The patch of FKBP1A covered by this nanobody is a hydrophobic pocket lined with aromatic side chains, with loops and charged residues around its rim. Everything said here about structures and binding comes from computational prediction, not measurement.

The target sequence: MGVQVETISPGDGRTFPKRGQTCVVHYTGMLEDGKKFDSSRDRNKPFKFTLGKQEVIRGWEEGVAQMSVGQRAKLIISSDYAYGATGHPGIIPPHATLVFDVELLKLE

The starting nanobody: EVQLVESGGGLVQPGRSLTLSCAASGFTVSDYLMGWYRQAPGKQRELVAAIIGDRLIYADSVKGRFTISRDNAKNSIYLQMNSLRPEDTALYYCAALRLPRPWQYWGQGTQVTVSS

The predicted pose of the binder on its target:
């Protein structure tokens, strides 16, 4: 719907995040043309968030919930599931479709 | 509680320099995209400079004149503004963003006025 999940590398196919679990991921965020705007890999520091707490944009809430542990996937997220008409001036354009390369490393 | 507190604004003559400071609390500045934005009366808020990791971004209008920096020990960012021009007059805001978070944080702003 507002997020498409395209597998790059499969996960275990059985261990999926549940509401209340902390997801530990690496990601690279890009604009639709491939221009990178951020990456946890550049910081050499995984990103953590708790599923179901609205700590991330809706495209991540719905997209990462579909991933199993070990999976690396491209999340293609429409603007209404990301930063909408506002974006972040100079960084994320208005109405931008975003692409995140996300790897679900583990659950805690 | 997250706070961003800007300081260092003021009235200066053209050609002079100012340093703006933004002290952050409630999060670690090195984990965030930190940026300076400005808004002149009747105009839209525009990005001036940003720092994310080791990457620096500058608006074309300030390149070579302004420098953004980060001091992790003080959990602060700075904007060194050299060769100030009247068109740099604006309310300057510190901002923090951590994608893929759905929110962003803003300070209250500090006024910079460049005039004779």
């Amino acid at each position: 719907m507002g997020v498409q999940v395209e597998t790059i590398s499969p996960g275990d196919g059985r261990t999926f995040p549940k509401r209340g679990q902390t997801c530990v991921v690496h990601y690279t965020g890009m604009l639709e043309d491939g221009k990178k705007f951020d990456s946890s890999r550049d910081r050499n520091k995984p990103f953590k968030f708790t599923l179901g707490k609205q700590e991330v944009i809706r495209g991540w809430e719905e997209g990462v919930a579909q991933m199993s542990v070990g999976q690396r996937a491209k999340l293609i997220i429409s603007s209404d599931y990301a930063y909408g008409a506002t974006g972040h001036p100079g960084i994320i354009p208005p109405h931008a479709t975003l692409v995140f390369d996300v790897e679900l490393l583990k659950l805690e | 509680e997250v706070q961003l507190v800007e300081s260092g604004g003021g009235l200066v003559q053209p050609g002079r320099s100012l340093t703006l400071s933004c002290a952050a609390s409630g999060f670690t500045v090195s984990d965030y995209l930190m940026g300076w934005y400005r808004q002149a009366p009747g105009k839209q808020r525009e990005l001036v400079a940003a720092i994310i990791g080791d990457r620096l971004i500058y608006a074309d209008s300030v390149k070579g004149r302004f420098t953004i920096s980060r001091d992790n020990a003080k959990n602060s960012i700075y904007l060194q503004m050299n060769s100030l021009r009247p068109e740099d007059t604006a309310l300057y805001y510190c901002a923090a963003l951590r994608l893929p978070r759905p929110w962003q944080y803003w300070g209250q702003g500090t006024q910079v006025t460049v005039s004779s």

Residues are numbered sequentially along each chain, not by an antibody scheme. The binder's CDR3 loop reaches into the pocket, while CDR1, CDR2 and the framework meet the rim. Each variant is built on and compared with the reference, the best design so far.

## L97->K

Is L97->K likely to strengthen binding?

Prediction: No, it probably weakens it. In CDR3, L97 rests against target H88. Lysine keeps that contact and adds a hydrogen bond, but binder framework residue Y37 loses its packing and hydrogen bond with target P89. That loss may outweigh the gain.

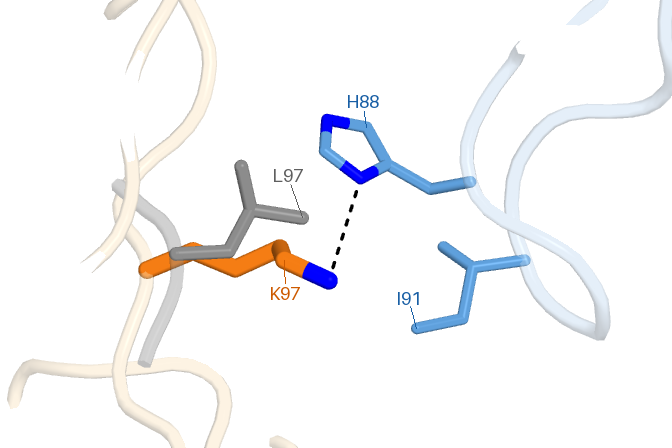
L97->K beside target H88 and I91, with the old side chain gray, the new one orange and target residues blue. The close-ups each come from a single predicted structure, whose polar contacts are dashed; the discussion ignores those that don't recur across predictions.

## P100->Y

Does P100->Y weaken binding?

Prediction: Yes, it does. This CDR3 proline nestles among target Y27, F47, V56, I57, W60 and F100, and its backbone hydrogen-bonds to target I57 and Y83. Tyrosine gives up the Y83 bond and the packing against V56, I57 and F100. Neighboring contacts shift too, suggesting that the larger ring fits poorly.

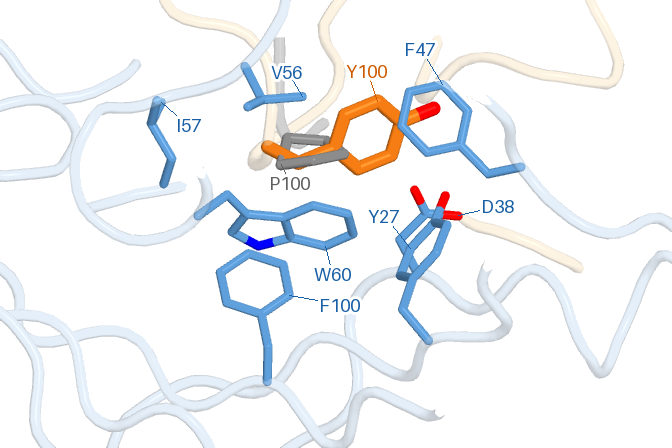
P100->Y among target Y27, F47, V56, I57, W60 and F100.

## Q104->L

Does Q104->L hurt or help binding?

Prediction: It hurts. Q104, late in CDR3, both touches and hydrogen-bonds to target H88. Leucine preserves the touch, but its side chain cannot make the bond, a plausible cost. Binder L33 also shifts from target I91 to D38, which binder I52 no longer contacts.

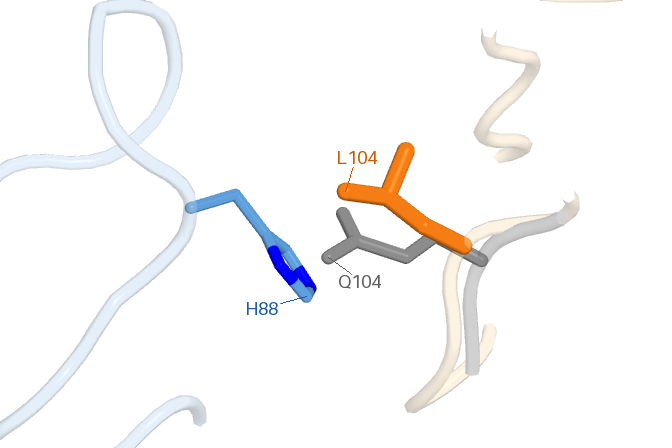
Q104->L beside target H88.

## P100->V

Would the P100->V variant outcompete the reference for the target?

Prediction: No, it would plausibly lose. Valine retains both backbone hydrogen bonds but no longer packs against target V56 and I57. Binder L99 loses its backbone bond to target Y27, gaining one to Y83, and binder R101 loses its salt bridge to target E55. A similarly sized hydrophobic residue apparently cannot replace proline's ring.

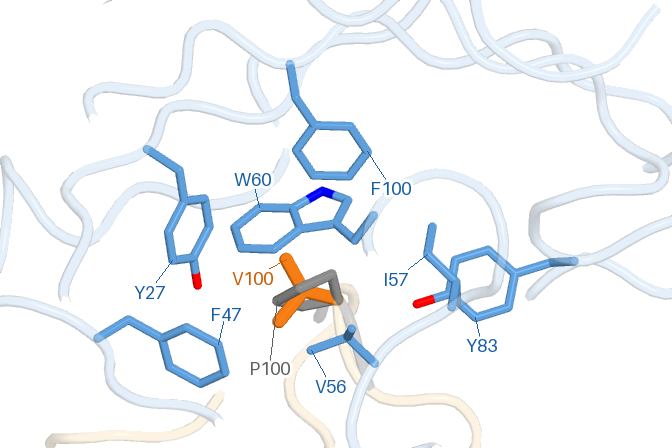
P100->V among target Y27, F47, V56, I57, W60 and Y83.

## Q104->Y

How does Q104->Y look for binding?

Prediction: Poor; binding deteriorates. Tyrosine lies against target H88 but, despite its hydroxyl, does not reproduce glutamine's hydrogen bond. The salt bridge from binder R101 to target E55 also disappears. Both replacements at this position lose the H88 bond, which suggests that it matters.

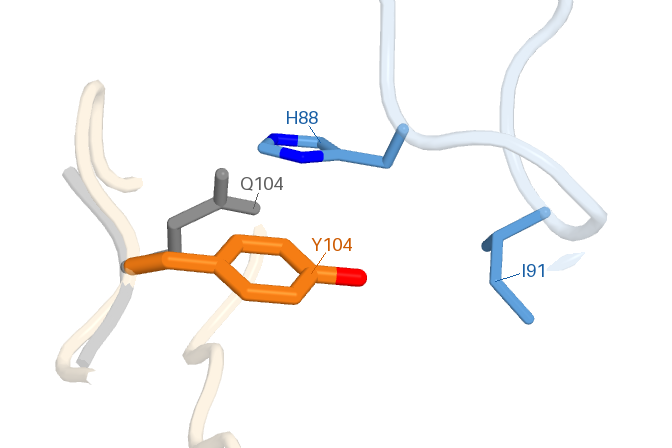
Q104->Y beside target H88 and I91.

## R55->Y

Is R55->Y likely to tighten binding?

Prediction: No, it probably loosens it. R55 in CDR2 only grazes target K36 and F37, and tyrosine finds no lasting contact. Such faint contacts do not explain the decline.

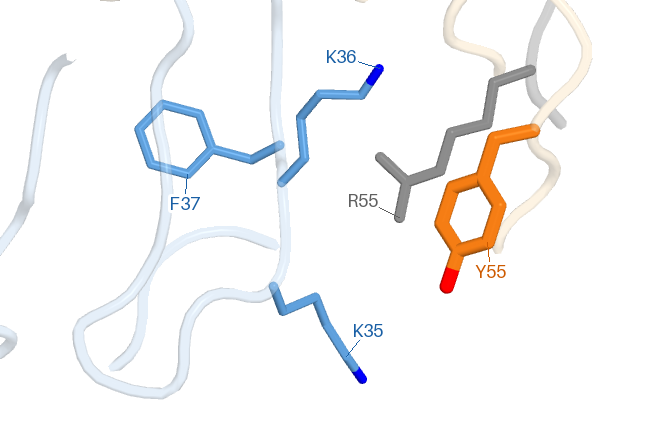
R55->Y near target K35, K36 and F37.

## P100->F

Does P100->F weaken binding?

Prediction: Yes, by a large margin. Proline sits snugly in the pocket, whereas the phenylalanine variant cannot be placed reliably on the target. There are no trustworthy new contacts to interpret, though a poor fit would agree with the tyrosine result.

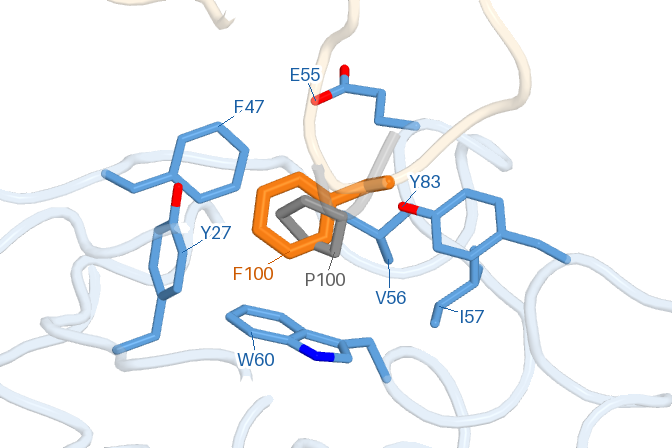
P100->F with target Y27, F47, V56, I57, W60 and Y83.

## R98->K

Does R98->K help binding or hurt it?

Prediction: Neither. Arginine and lysine at this CDR3 position both lean on target F47, presumably through their long hydrocarbon stems. Lysine's positive charge sits near that of target R43 without an evident penalty. The reference keeps arginine.

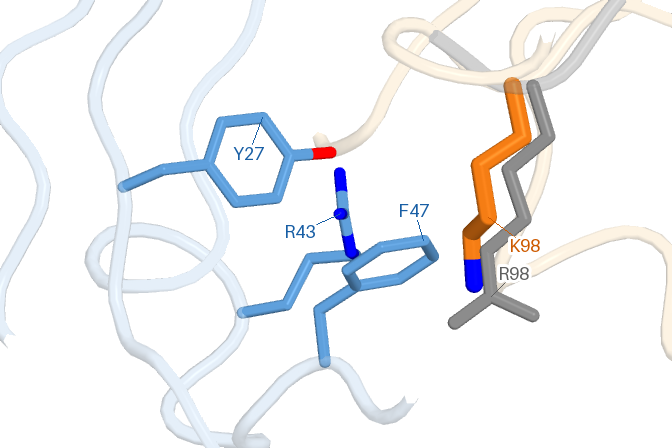
R98->K beside target Y27, R43 and F47.

## P100->A

Would the P100->A variant beat the reference to the target?

Prediction: No, it would probably lose. Of proline's packing partners, alanine reaches only target F47 and W60. The backbone bond to target I57 survives, but the one to Y83 does not. Alanine likely underfills the pocket and leaves the loop less constrained.

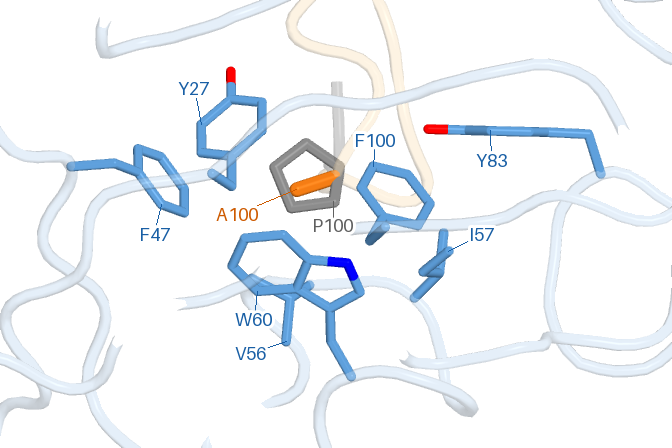
P100->A among target Y27, F47, I57, W60 and Y83.

## L97->Q

How does binding look with L97->Q?

Prediction: Poor; it weakens. Like lysine, glutamine adds a hydrogen bond to target H88 while binder Y37 loses its hold on target P89. New contacts elsewhere, including binder L47 against P89, do not appear to compensate. The repeated pattern suggests that leucine helps seat the framework against this target loop.

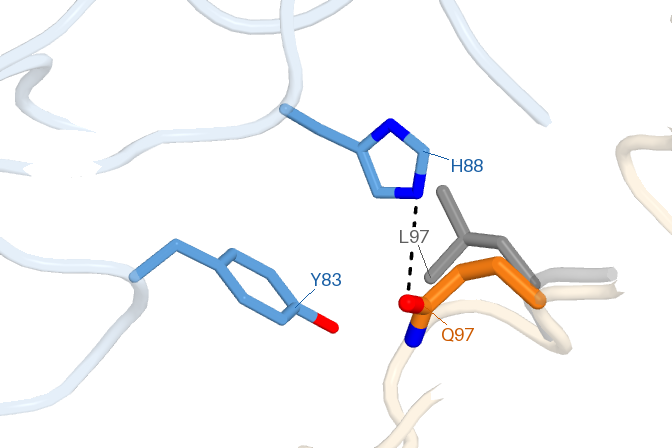
L97->Q beside target Y83 and H88.

## L99->F

Is L99->F likely to strengthen binding?

Prediction: Yes, likely. In CDR3, L99 contacts target F37, Y83 and I92. Phenylalanine keeps these and the backbone bond to target Y27, and extends to target D38, H88 and I91. Binder L47 also picks up I91. The broad ring seems to fill this largely hydrophobic space more fully, and the variant becomes the reference.

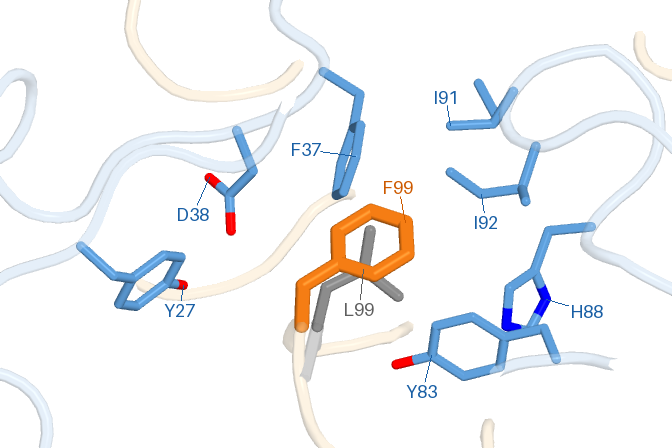
L99->F among target Y27, F37, D38, Y83, H88, I91 and I92.

## P100->I

With binder F99 in place, does P100->I weaken binding?

Prediction: Yes, severely. Isoleucine loses proline's packing against target I57 and F100 and its backbone bond to target Y83. Next door, binder F99 switches its backbone bond from target Y27 to Y83 and leaves D38. The branched side chain may disturb how the loop sits.

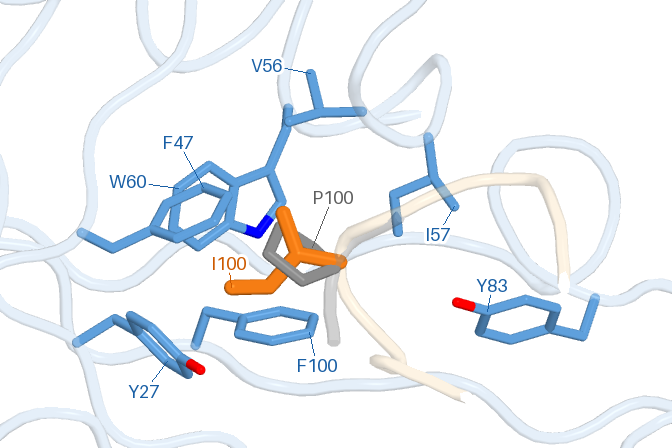
P100->I among target Y27, F47, I57, W60, Y83 and F100.

## P102->D

Does P102->D hurt or help binding?

Prediction: It hurts badly. In the reference, this CDR3 proline rests on target V56. Aspartate merely brushes target E55 and Y83, and packing is lost between binder L47 and target I91, and between binder Q104 and target H88. Trading a rigid nonpolar ring for a charge probably costs both hydrophobic contact and loop shape.

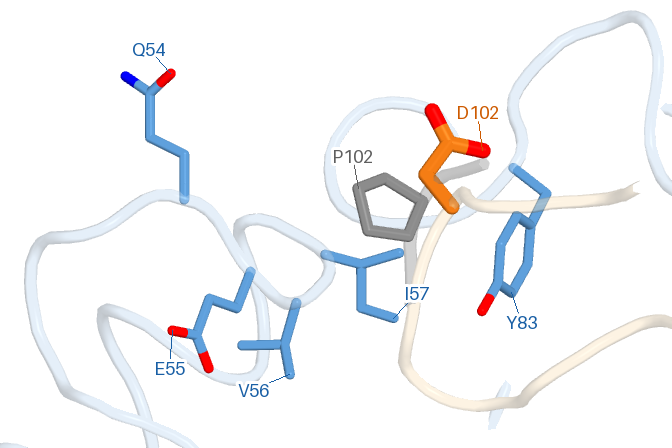
P102->D near target E55, V56, I57 and Y83.

## W103->G

Would the W103->G variant outcompete the reference?

Prediction: Plausibly not; they look evenly matched. Glycine removes this CDR3 tryptophan's contact with target E55. Binder R101 also loses its salt bridge and hydrogen bond to E55, along with its packing against target F47. The E55 contacts thus seem dispensable, so the lost salt bridge is a doubtful explanation for earlier declines. The reference keeps tryptophan.

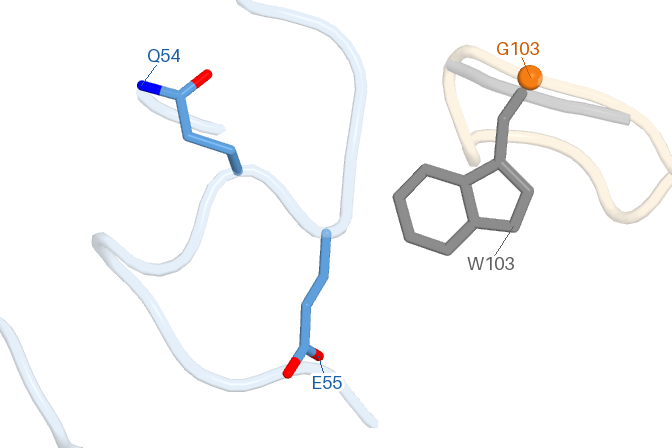
W103->G beside target Q54 and E55.

## G53->T

How does G53->T look for binding?

Prediction: Promising; binding improves. G53 in CDR2 has no persistent contact with the target, whereas threonine reaches target D42 and R43. A small polar side chain plausibly suits this charged rim, adding packing without adding charge. The variant, which also carries F99, becomes the reference.

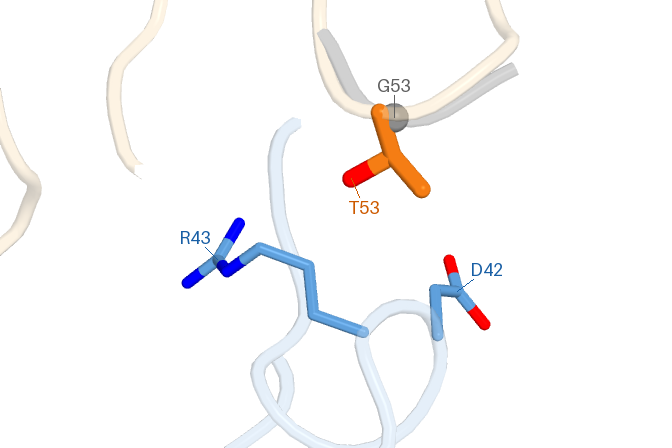
G53->T beside target D42 and R43.

## D54->K

Is D54->K likely to strengthen binding?

Prediction: No, it is probably neutral. Neither aspartate nor lysine at this CDR2 position stays in touch with the target, which may be why reversing the charge matters so little. The change is not carried forward.

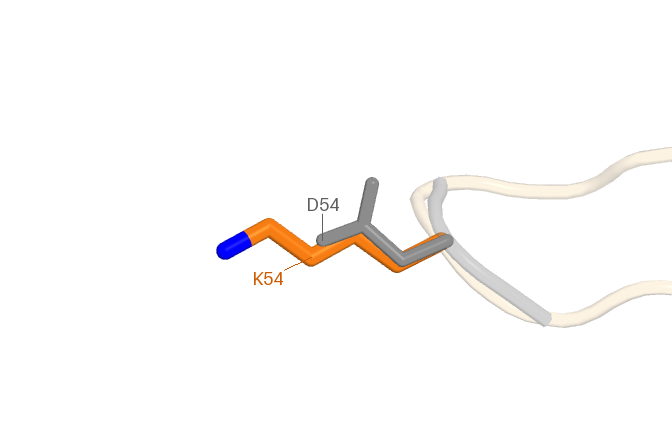
D54->K, with no target residue close enough to be drawn.

## What FKBP1A wants from a binder

The best design overall is L99->F + G53->T. It is predicted to bind far better than the starting nanobody, and its interface is modelled with confidence.

Its sequence: EVQLVESGGGLVQPGRSLTLSCAASGFTVSDYLMGWYRQAPGKQRELVAAIITDRLIYADSVKGRFTISRDNAKNSIYLQMNSLRPEDTALYYCAALRFPRPWQYWGQGTQVTVSS

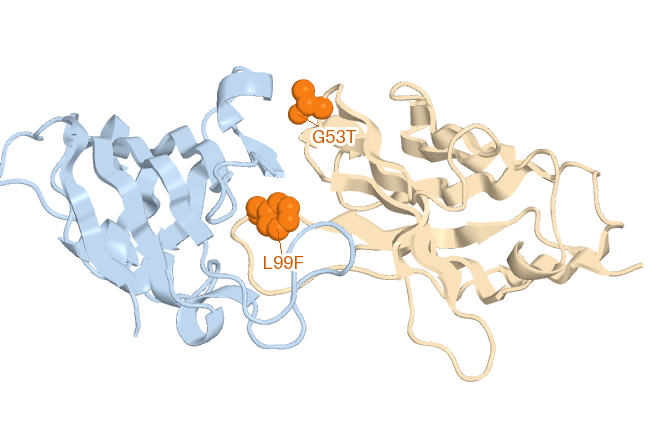
The whole final complex, with the target pale blue, the binder pale orange and the side chains from L99->F + G53->T as orange spheres.

The predictions favor a CDR3 that fills the pocket with phenylalanine at binder position 99 and proline at 100, with backbone hydrogen bonds to target Y27, I57 and Y83. Around that core, they favor proline at 102 against target V56, plus nonpolar leucine at 97 and hydrogen-bonding glutamine at 104 beside target H88. In CDR2, threonine at 53 adds contact with the rim, and arginine at 55 is preferred to tyrosine, perhaps because it can hydrogen-bond to the backbone of target F37, as it does in the final model.

Binder positions 54, 98 and 103 each tolerate the one change tried. The predictions argue against polar replacements at 97, side chains at 104 that give up the hydrogen bond, aspartate at 102 and, most consistently, replacing proline at 100, whether with something smaller, branched or aromatic.